# Fitting a minibinder to a ferritin-like protein from Lactobacillales

How can a small protein grip a helical surface where hydrophobic side chains lie among charged and polar ones? It has to cover the greasy parts while leaving the polar groups suitable partners, since binding strips water from both. Here the surface belongs to a ferritin-like protein from Lactobacillales, and the binder has 68 residues, with two helices facing the target. All structures and binding outcomes below are computed, and none comes from an assay.

Target sequence: MKYTATKETLNQLVADLSQMAMVIHQTHWYMRGTNFLKLHPLMDDLMDEINDQLDVISERLLALDGHPFSTLAEMAANTKIKDWPGNFDKTTPERLAHLVDGYRYLAALYQHGIEVSDTEKDYSTQDIFIGFKTAIEKKIWMLQAELDQAPEIDA

Starting binder: GDSDDPNSFDGQFKAMYAPMYEALLAKRRAYLAEALARRAAGEDDEDIRDDIANAEESIRILLRIMSQ

The two are predicted to dock like this:
Amino acid sequence: MKYTATKETLNQLVADLSQMAMVIHQTHWYMRGTNFLKLHPLMDDLMDEINDQLDVISERLLALDGHPFSTLAEMAANTKIKDWPGNFDKTTPERLAHLVDGYRYLAALYQHGIEVSDTEKDYSTQDIFIGFKTAIEKKIWMLQAELDQAPEIDA
Amino acid sequence: GDSDDPNSFDGQFKAMYAPMYEALLAKRRAYLAEALARRAAGEDDEDIRDDIANAEESIRILLRIMSQ
Repeated sequence: MKYTATKETLNQLVADLSQMAMVIHQTHWYMRGTNFLKLHPLMDDLMDEINDQLDVISERLLALDGHPFSTLAEMAANTKIKDWPGNFDKTTPERLAHLVDGYRYLAALYQHGIEVSDTEKDYSTQDIFIGFKTAIEKKIWMLQAELDQAPEIDA
Repeated sequence: GDSDDPNSFDGQFKAMYAPMYEALLAKRRAYLAEALARRAAGEDDEDIRDDIANAEESIRILLRIMSQ
């Protein structure tokens, strides 16, 4: 079987991108406070980007004869992004920091994908991982700037 | 777009990653050249043909990314 570790990483991304989309939906639904009129519509853009990544990742896995997770039960069973129940008690900065945590996890998973696809010589999948990792790092930079903090993406 | 303006957010972000993409493209071209030489020397099986096709697709993807 070619690309075994790359395909495992693609499918882990299927689960984790699915959960991240729900985290962004929750932020969109529960957010209140200062800058709501600007930040609330930003959540739509973030959701769109995550869903676009999910589409590309699942289609690449299919192109490699993989079997993407495709039910809510499969996503819940496999995601490493923990449930964070929604409520109105969180501040906007706390919600943005939580999004950054999810994005940092995704960046690390994409980096793992870069490493395993390098070993397996699946360079076209590796390019997808590199591109999406840089897109994730751009979101970390944007959200950290909103929090008045450094991006810290060069670790 | 704004990525062409080096003082914009998108331009700063593009400048930060441009050297990485250039280095990666150079690695892929070297890898493709090596794979083509191996095939020319007699290693002409399904694995080398897959490696060549994958490397060629990677180069097309990287050039598209770098042109944005």

Each trial makes one or more substitutions in the parent, the best design so far, and is judged against it. Substitutions are always in the binder.

## Contacts along both helices

Q: Trial 1 changes F to M at position 9, Y to F at position 21 and Y to R at position 31. What happens?

A: Predicted binding is essentially unchanged, so the starting design remains the parent. On helix 1, F21 adds target G131 and T134 to the contact Y21 made with target I130. M9 keeps target W141 and M142 but loses K138, and R31 still lies against target Y123. Gains and losses may cancel.

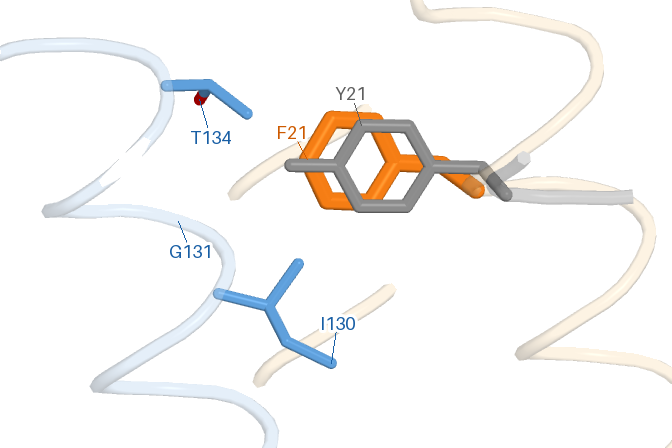
Y to F at position 21 beside target I130, G131 and T134, with the old side chain gray, the new one orange and target residues blue. Each close-up shows one of several predicted models, with close polar atoms joined by dashes; only those that persist from model to model count as bonds in the text.

Q: Trial 2 changes N to H at position 54. How does it fare?

A: It is predicted to impair binding and is dropped. N54, on helix 2, hydrogen-bonds to target D122 and S124 and to the backbone of target Y123 and S124. With histidine, no reliable bound arrangement emerges. A bulkier ring probably cannot reproduce the amide's geometry.

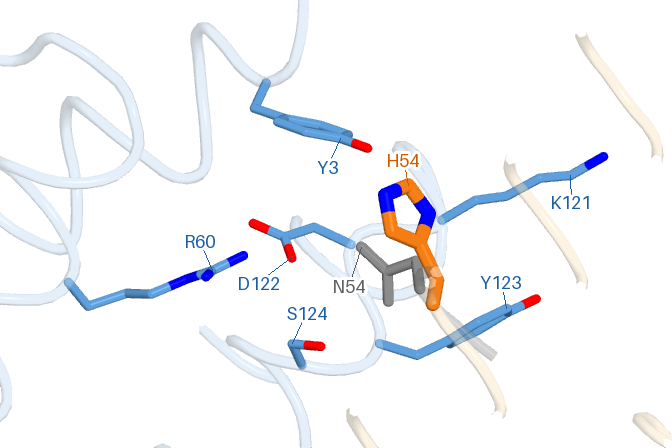
N to H at position 54, near target D122, Y123 and S124.

Q: What follows in trial 3 from L to N at position 24, D to E at position 47 and I to Y at position 61?

A: The set is computed to be about neutral, and the parent stays. Position 24 remains marginal, and E47 gives up the salt bridge D47 made with target K2. Y61 rests on target D127, whereas I61 rested on S124. A new salt bridge between binder K27 and target D118 may offset the loss.

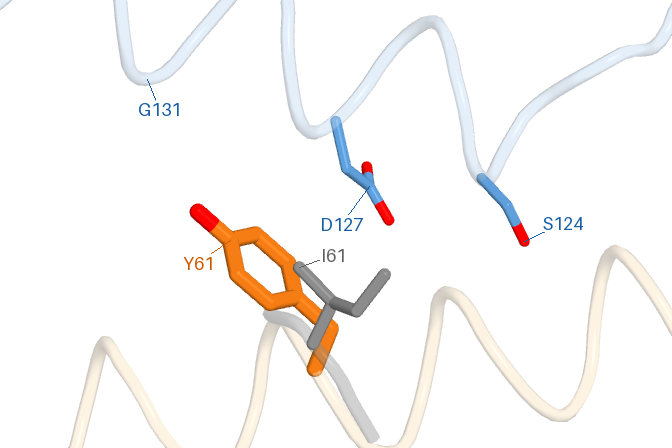
I to Y at position 61, with target S124, D127 and G131.

Q: Trial 4 combines Y to R at position 31, S to A at position 58 and S to N at position 67. What is the result?

A: The combination is computed to be unfavorable and is set aside. In the parent, Y31 and S58 both touch target Y123, while S67 has no steady partner. The variant cannot be placed on the target with confidence, so its contacts cannot show which substitution matters.

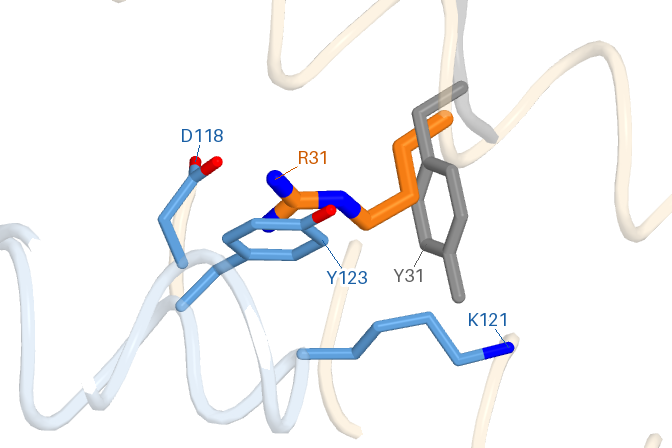
Y to R at position 31, overlaid on the parent's pose near target D118, K121 and Y123.

## Around target S124

Q: What does E to L at position 57 do in trial 5?

A: It is predicted to improve binding, and L57 joins the parent. Both side chains lie against target S124, so the contacts alone do not explain the gain. Leucine plausibly costs less to shield from water than a carboxylate, and it removes a negative charge near the target's acidic D122 and D127.

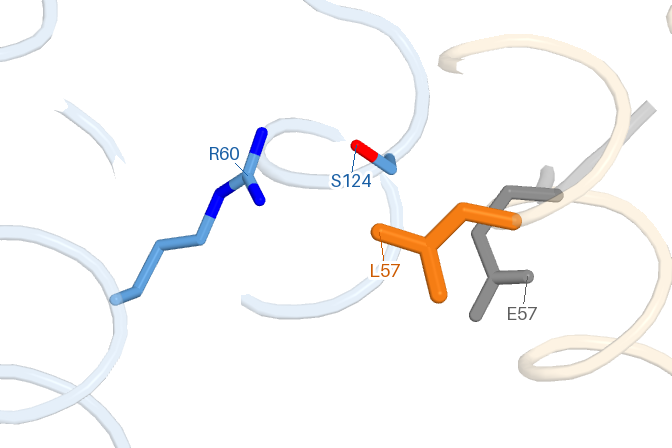
E to L at position 57, beside target R60 and S124.

Q: Trial 6 brings S to P at position 3, D to T at position 45 and S to A at position 58. How does it compare?

A: This set is computed to be favorable, and all three carry forward. Positions 3 and 45 lie in loops without steady target contact. A58 still fits against target Y123 and S124 but lacks serine's hydrogen bond to target D127.

Binder R28 and I61 now press against target D127, and binder L24 meets target I130 as binder M20 leaves it. Target K121 loses both a salt bridge with binder D51 and a like-charge neighbor, binder R38. Alanine's preference for helices may help, but no single substitution can be credited.

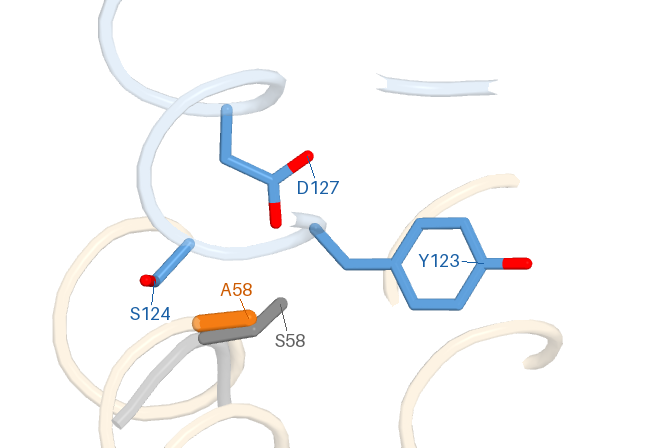
S to A at position 58, with target Y123, S124 and D127.

## The aromatic face of helix 1

Q: Trial 7 makes Y to F at position 21 on its own. What is the effect?

A: The substitution is predicted to improve binding, and F21 is kept. In this parent, Y21 touches target I130 and hydrogen-bonds to target T134. Phenylalanine gives up that bond and spreads across target I130, G131 and T134. Glycine leaves a shallow hollow on a helix, which probably suits a ring with no hydroxyl to accommodate. In trial 1, the other substitutions or the different parent may have hidden this benefit.

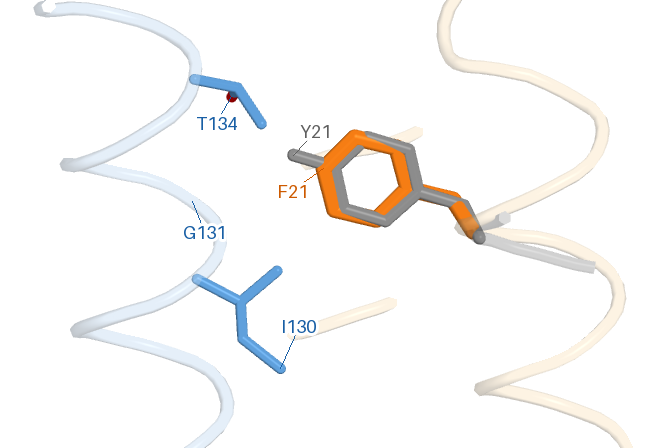
Y to F at position 21, against target I130, G131 and T134.

Q: In trial 8, what comes of F to D at position 13, Y to H at position 17 and I to Y at position 65?

A: Together they are predicted to impair binding severely, leaving no trustworthy pose, and are discarded. The parent's F13 covers target T134, E137, K138 and W141, and its Y17 hydrogen-bonds to target E137. Binder I65 only grazes the target. Replacing a ring with a carboxylate beside target E137 is a plausible cause, though this trial does not isolate it.

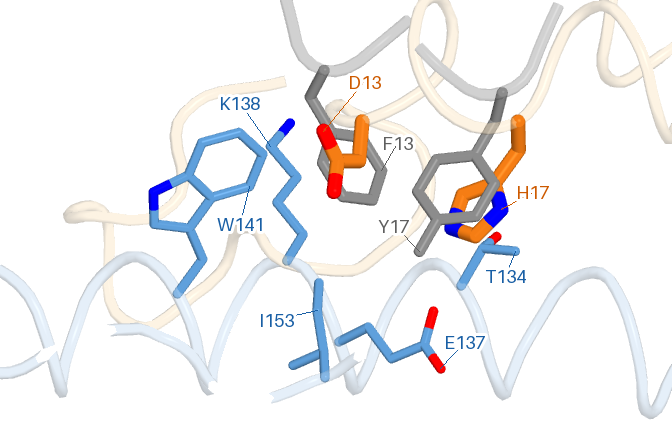
F to D at position 13 and Y to H at position 17, overlaid on the parent's pose near target T134, E137, K138 and W141.

## Target D127 and its surroundings

Q: Trial 9 changes L to I at position 24, D to E at position 50 and I to M at position 61. What happens?

A: The set is computed to be strongly unfavorable, so the parent stands. I24 still meets target I130, but E50 loses the salt bridge D50 made with target K2. Where I61 covered target S124, D127 and I128, M61 only brushes D127. Binder N54 also loses its hydrogen bond to target D122. Similar chemistry in a different shape apparently can disturb the fit, although the blame cannot be divided.

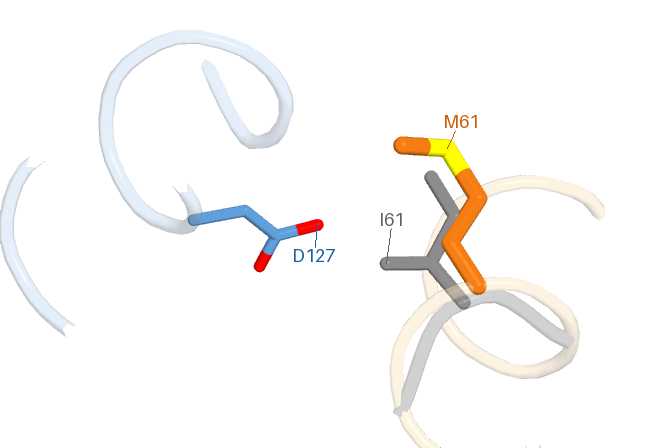
I to M at position 61 beside target D127, with the parent overlaid on the new pose.

Q: How does R to K at position 28 fare in trial 10?

A: It is predicted to impair binding greatly and is not kept. R28, on helix 1, lies against target Y123, hydrogen-bonds to target Q126 and forms a salt bridge with target D127. Lysine retains the charge, yet yields no dependable pose. Arginine's flat guanidinium group can serve several partners at once, which lysine's amine probably cannot do here.

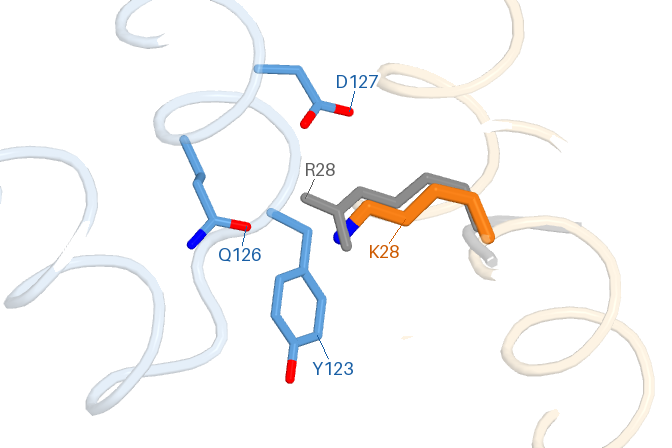
R to K at position 28, overlaid on the parent's pose near target Y123, Q126 and D127.

## Along helix 2

Q: Trial 11 changes I to V at position 48. What does that do?

A: Predicted binding stays about level, and I48 is retained. Neither side chain makes steady contact with the target, so removing a methylene group here probably leaves the interface undisturbed.

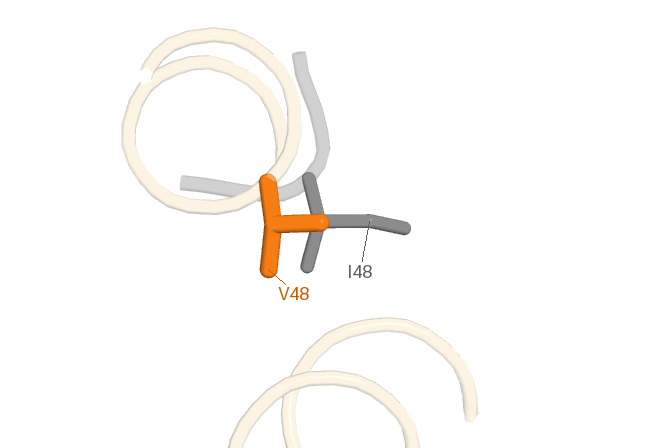
I to V at position 48, with no target residue near enough to be drawn.

Q: What is the outcome of trial 12, with N to D at position 54, L to E at position 57 and A to S at position 58?

A: The trio is computed to be highly unfavorable and is dropped. D54 keeps hydrogen bonds to the target backbone but sets a negative charge beside target D122, formerly a hydrogen-bond partner. E57 hardly reaches target S124, and binder I61 loses target I128. S58 regains its hydrogen bond to target D127. Added negative charge probably hurts, but the trial also undoes earlier substitutions, so the causes are mixed.

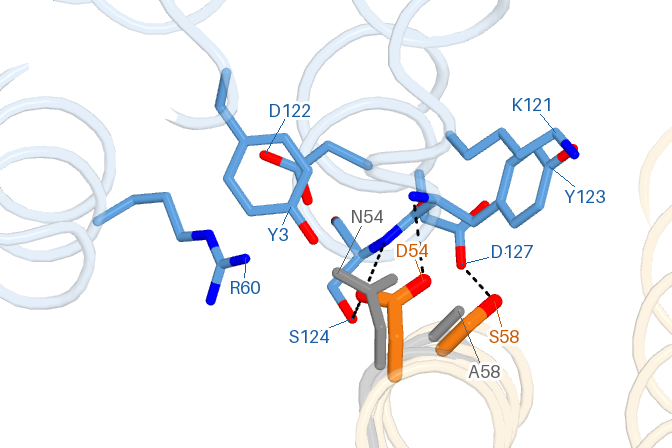
N to D at position 54 and A to S at position 58, near target D122, Y123, S124 and D127.

## Charged and aromatic positions on helix 1

Q: Trial 13 changes R to D at position 28. How does it compare?

A: A large impairment of binding is predicted, with no credible pose, and R28 stays. Aspartate is likely too short to reach arginine's partners, and it would face target D127 with a like charge where there was a salt bridge.

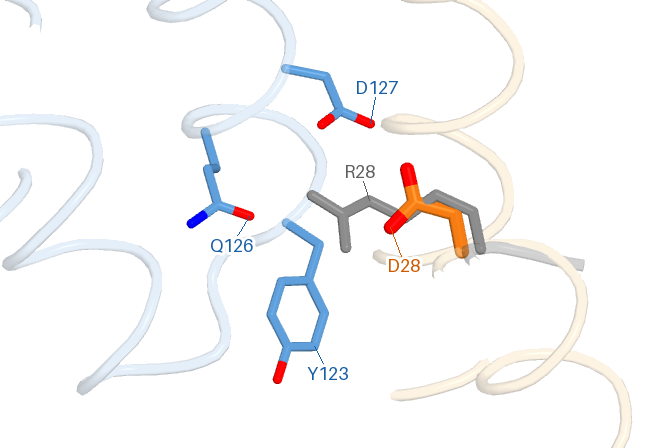
R to D at position 28, overlaid on the parent's pose near target Y123, Q126 and D127.

Q: Trial 14 combines F to L at position 9, Y to F at position 17 and F to Y at position 21. What results?

A: The combination is predicted to impair binding sharply, and none of it is kept. L9 holds target W141 and M142 but loses K138. F17 lacks the hydroxyl that bonded to target E137. Y21 trades its broad packing for a hydrogen bond to target T134, and binder L24 leaves target I130. Trial 7 suggests that Y21 accounts for some of the loss, while the other two are not tested alone.

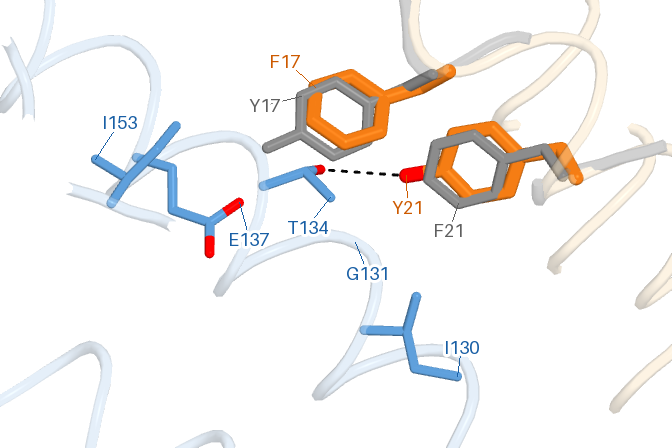
F to Y at position 21 and Y to F at position 17, with target I130, G131, T134 and E137.

Q: What does F to S at position 13 do in trial 15?

A: It is computed to be unfavorable, and F13 remains. Serine still touches target K138 and W141 but no longer covers target T134 or E137. The salt bridge from binder D10 to target K138 also disappears. The ring's breadth appears to matter, since it can cover both tryptophan and the carbon stems of charged side chains.

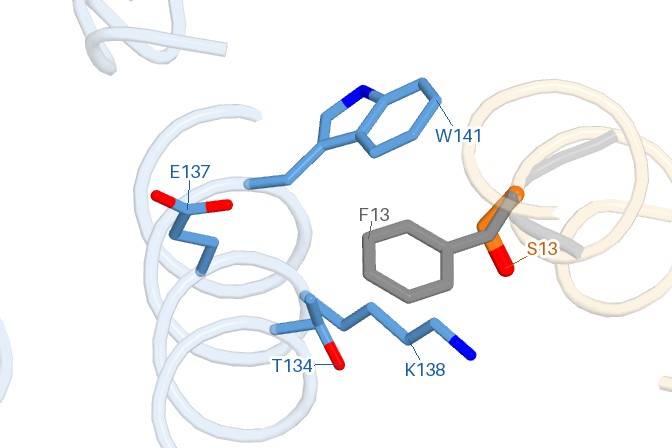
F to S at position 13, with target T134, E137, K138 and W141.

## Facing target Y123

Q: In trial 16, what follows from R to F at position 28?

A: The change is computed to be very unfavorable and is discarded, with no convincing placement on the target. A ring might lie against target Y123, but it cannot replace arginine's bonds to target Q126 and D127. With the lysine and aspartate results, this suggests that the position needs both arginine's charge and its shape.

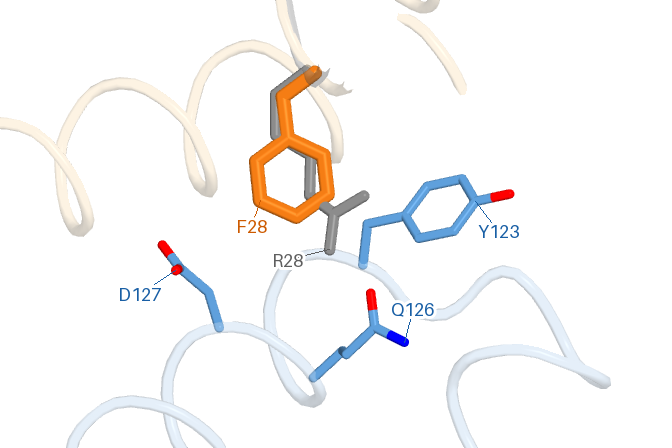
R to F at position 28, overlaid on the parent's pose near target Y123, Q126 and D127.

Q: Trial 17 changes N to E at position 54. What is the effect?

A: It is predicted to impair binding substantially, so N54 stays. E54 keeps the bonds to the backbone of target Y123 and S124 and even gains a salt bridge with target R60. However, its charge sits near target D122, and binder I61 and L62 lift off target D127. Taken with histidine and aspartate, this points to a site suited to a compact, neutral amide.

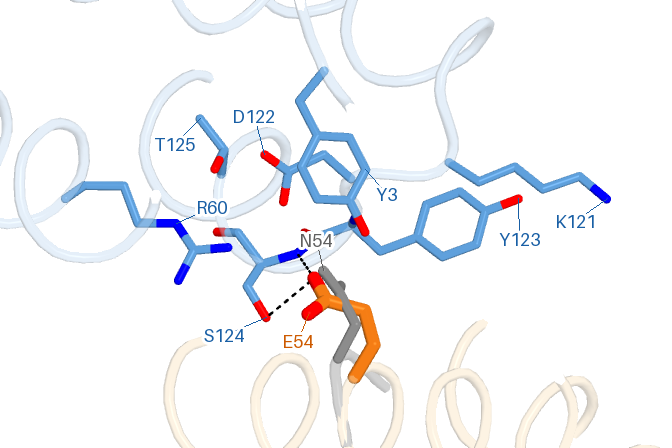
N to E at position 54, near target R60, D122, Y123 and S124.

Q: How does A to G at position 58 fare in trial 18?

A: It is computed to be strongly unfavorable, and A58 is retained. Alanine's methyl group nestles against target Y123 and S124, whereas glycine only skims target S124 and D127. Losing the methyl probably leaves a gap, and glycine's flexibility may also loosen helix 2.

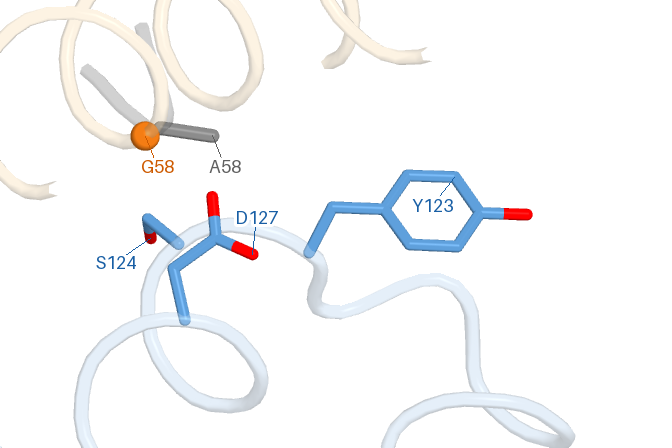
A to G at position 58, with target Y123, S124 and D127.

## The resulting design

The best design is the one from trial 7. It carries P3, F21, T45, L57 and A58, has a confidently modelled interface, and is predicted to bind far better than the start.

Final binder: GDPDDPNSFDGQFKAMYAPMFEALLAKRRAYLAEALARRAAGEDTEDIRDDIANAELAIRILLRIMSQ

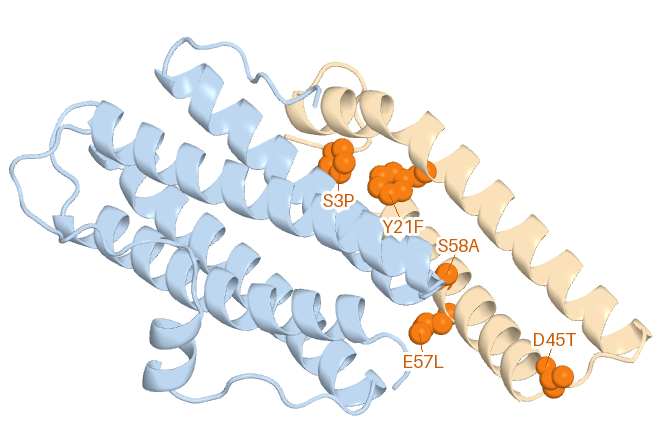
The whole final complex, with the target pale blue, the binder pale orange and side chains that differ from the start as orange spheres.

## What this target asks of a binder

The predictions favor a precise polar anchor within close hydrophobic packing. Binder position 28 calls for arginine to engage target Y123, Q126 and D127. Position 54 calls for asparagine to hydrogen-bond with target D122 through S124.

Around that anchor, they favor leucine at binder position 57 and a small side chain at 58, where alanine does better than glycine. On helix 1, they favor phenylalanine at 21 over target I130, G131 and T134, and a broad ring at 13 reaching target W141. Binder F9, Y17, D50 and I61 also make contacts worth preserving, although they are changed only in combination.

The predictions argue against acidic side chains facing target D122 or D127, lysine as a stand-in for binder R28, and shrinking binder F13 or A58. They also discourage adding a hydrogen bond or salt bridge at the cost of packing, as with tyrosine at binder position 21 or glutamate at 54.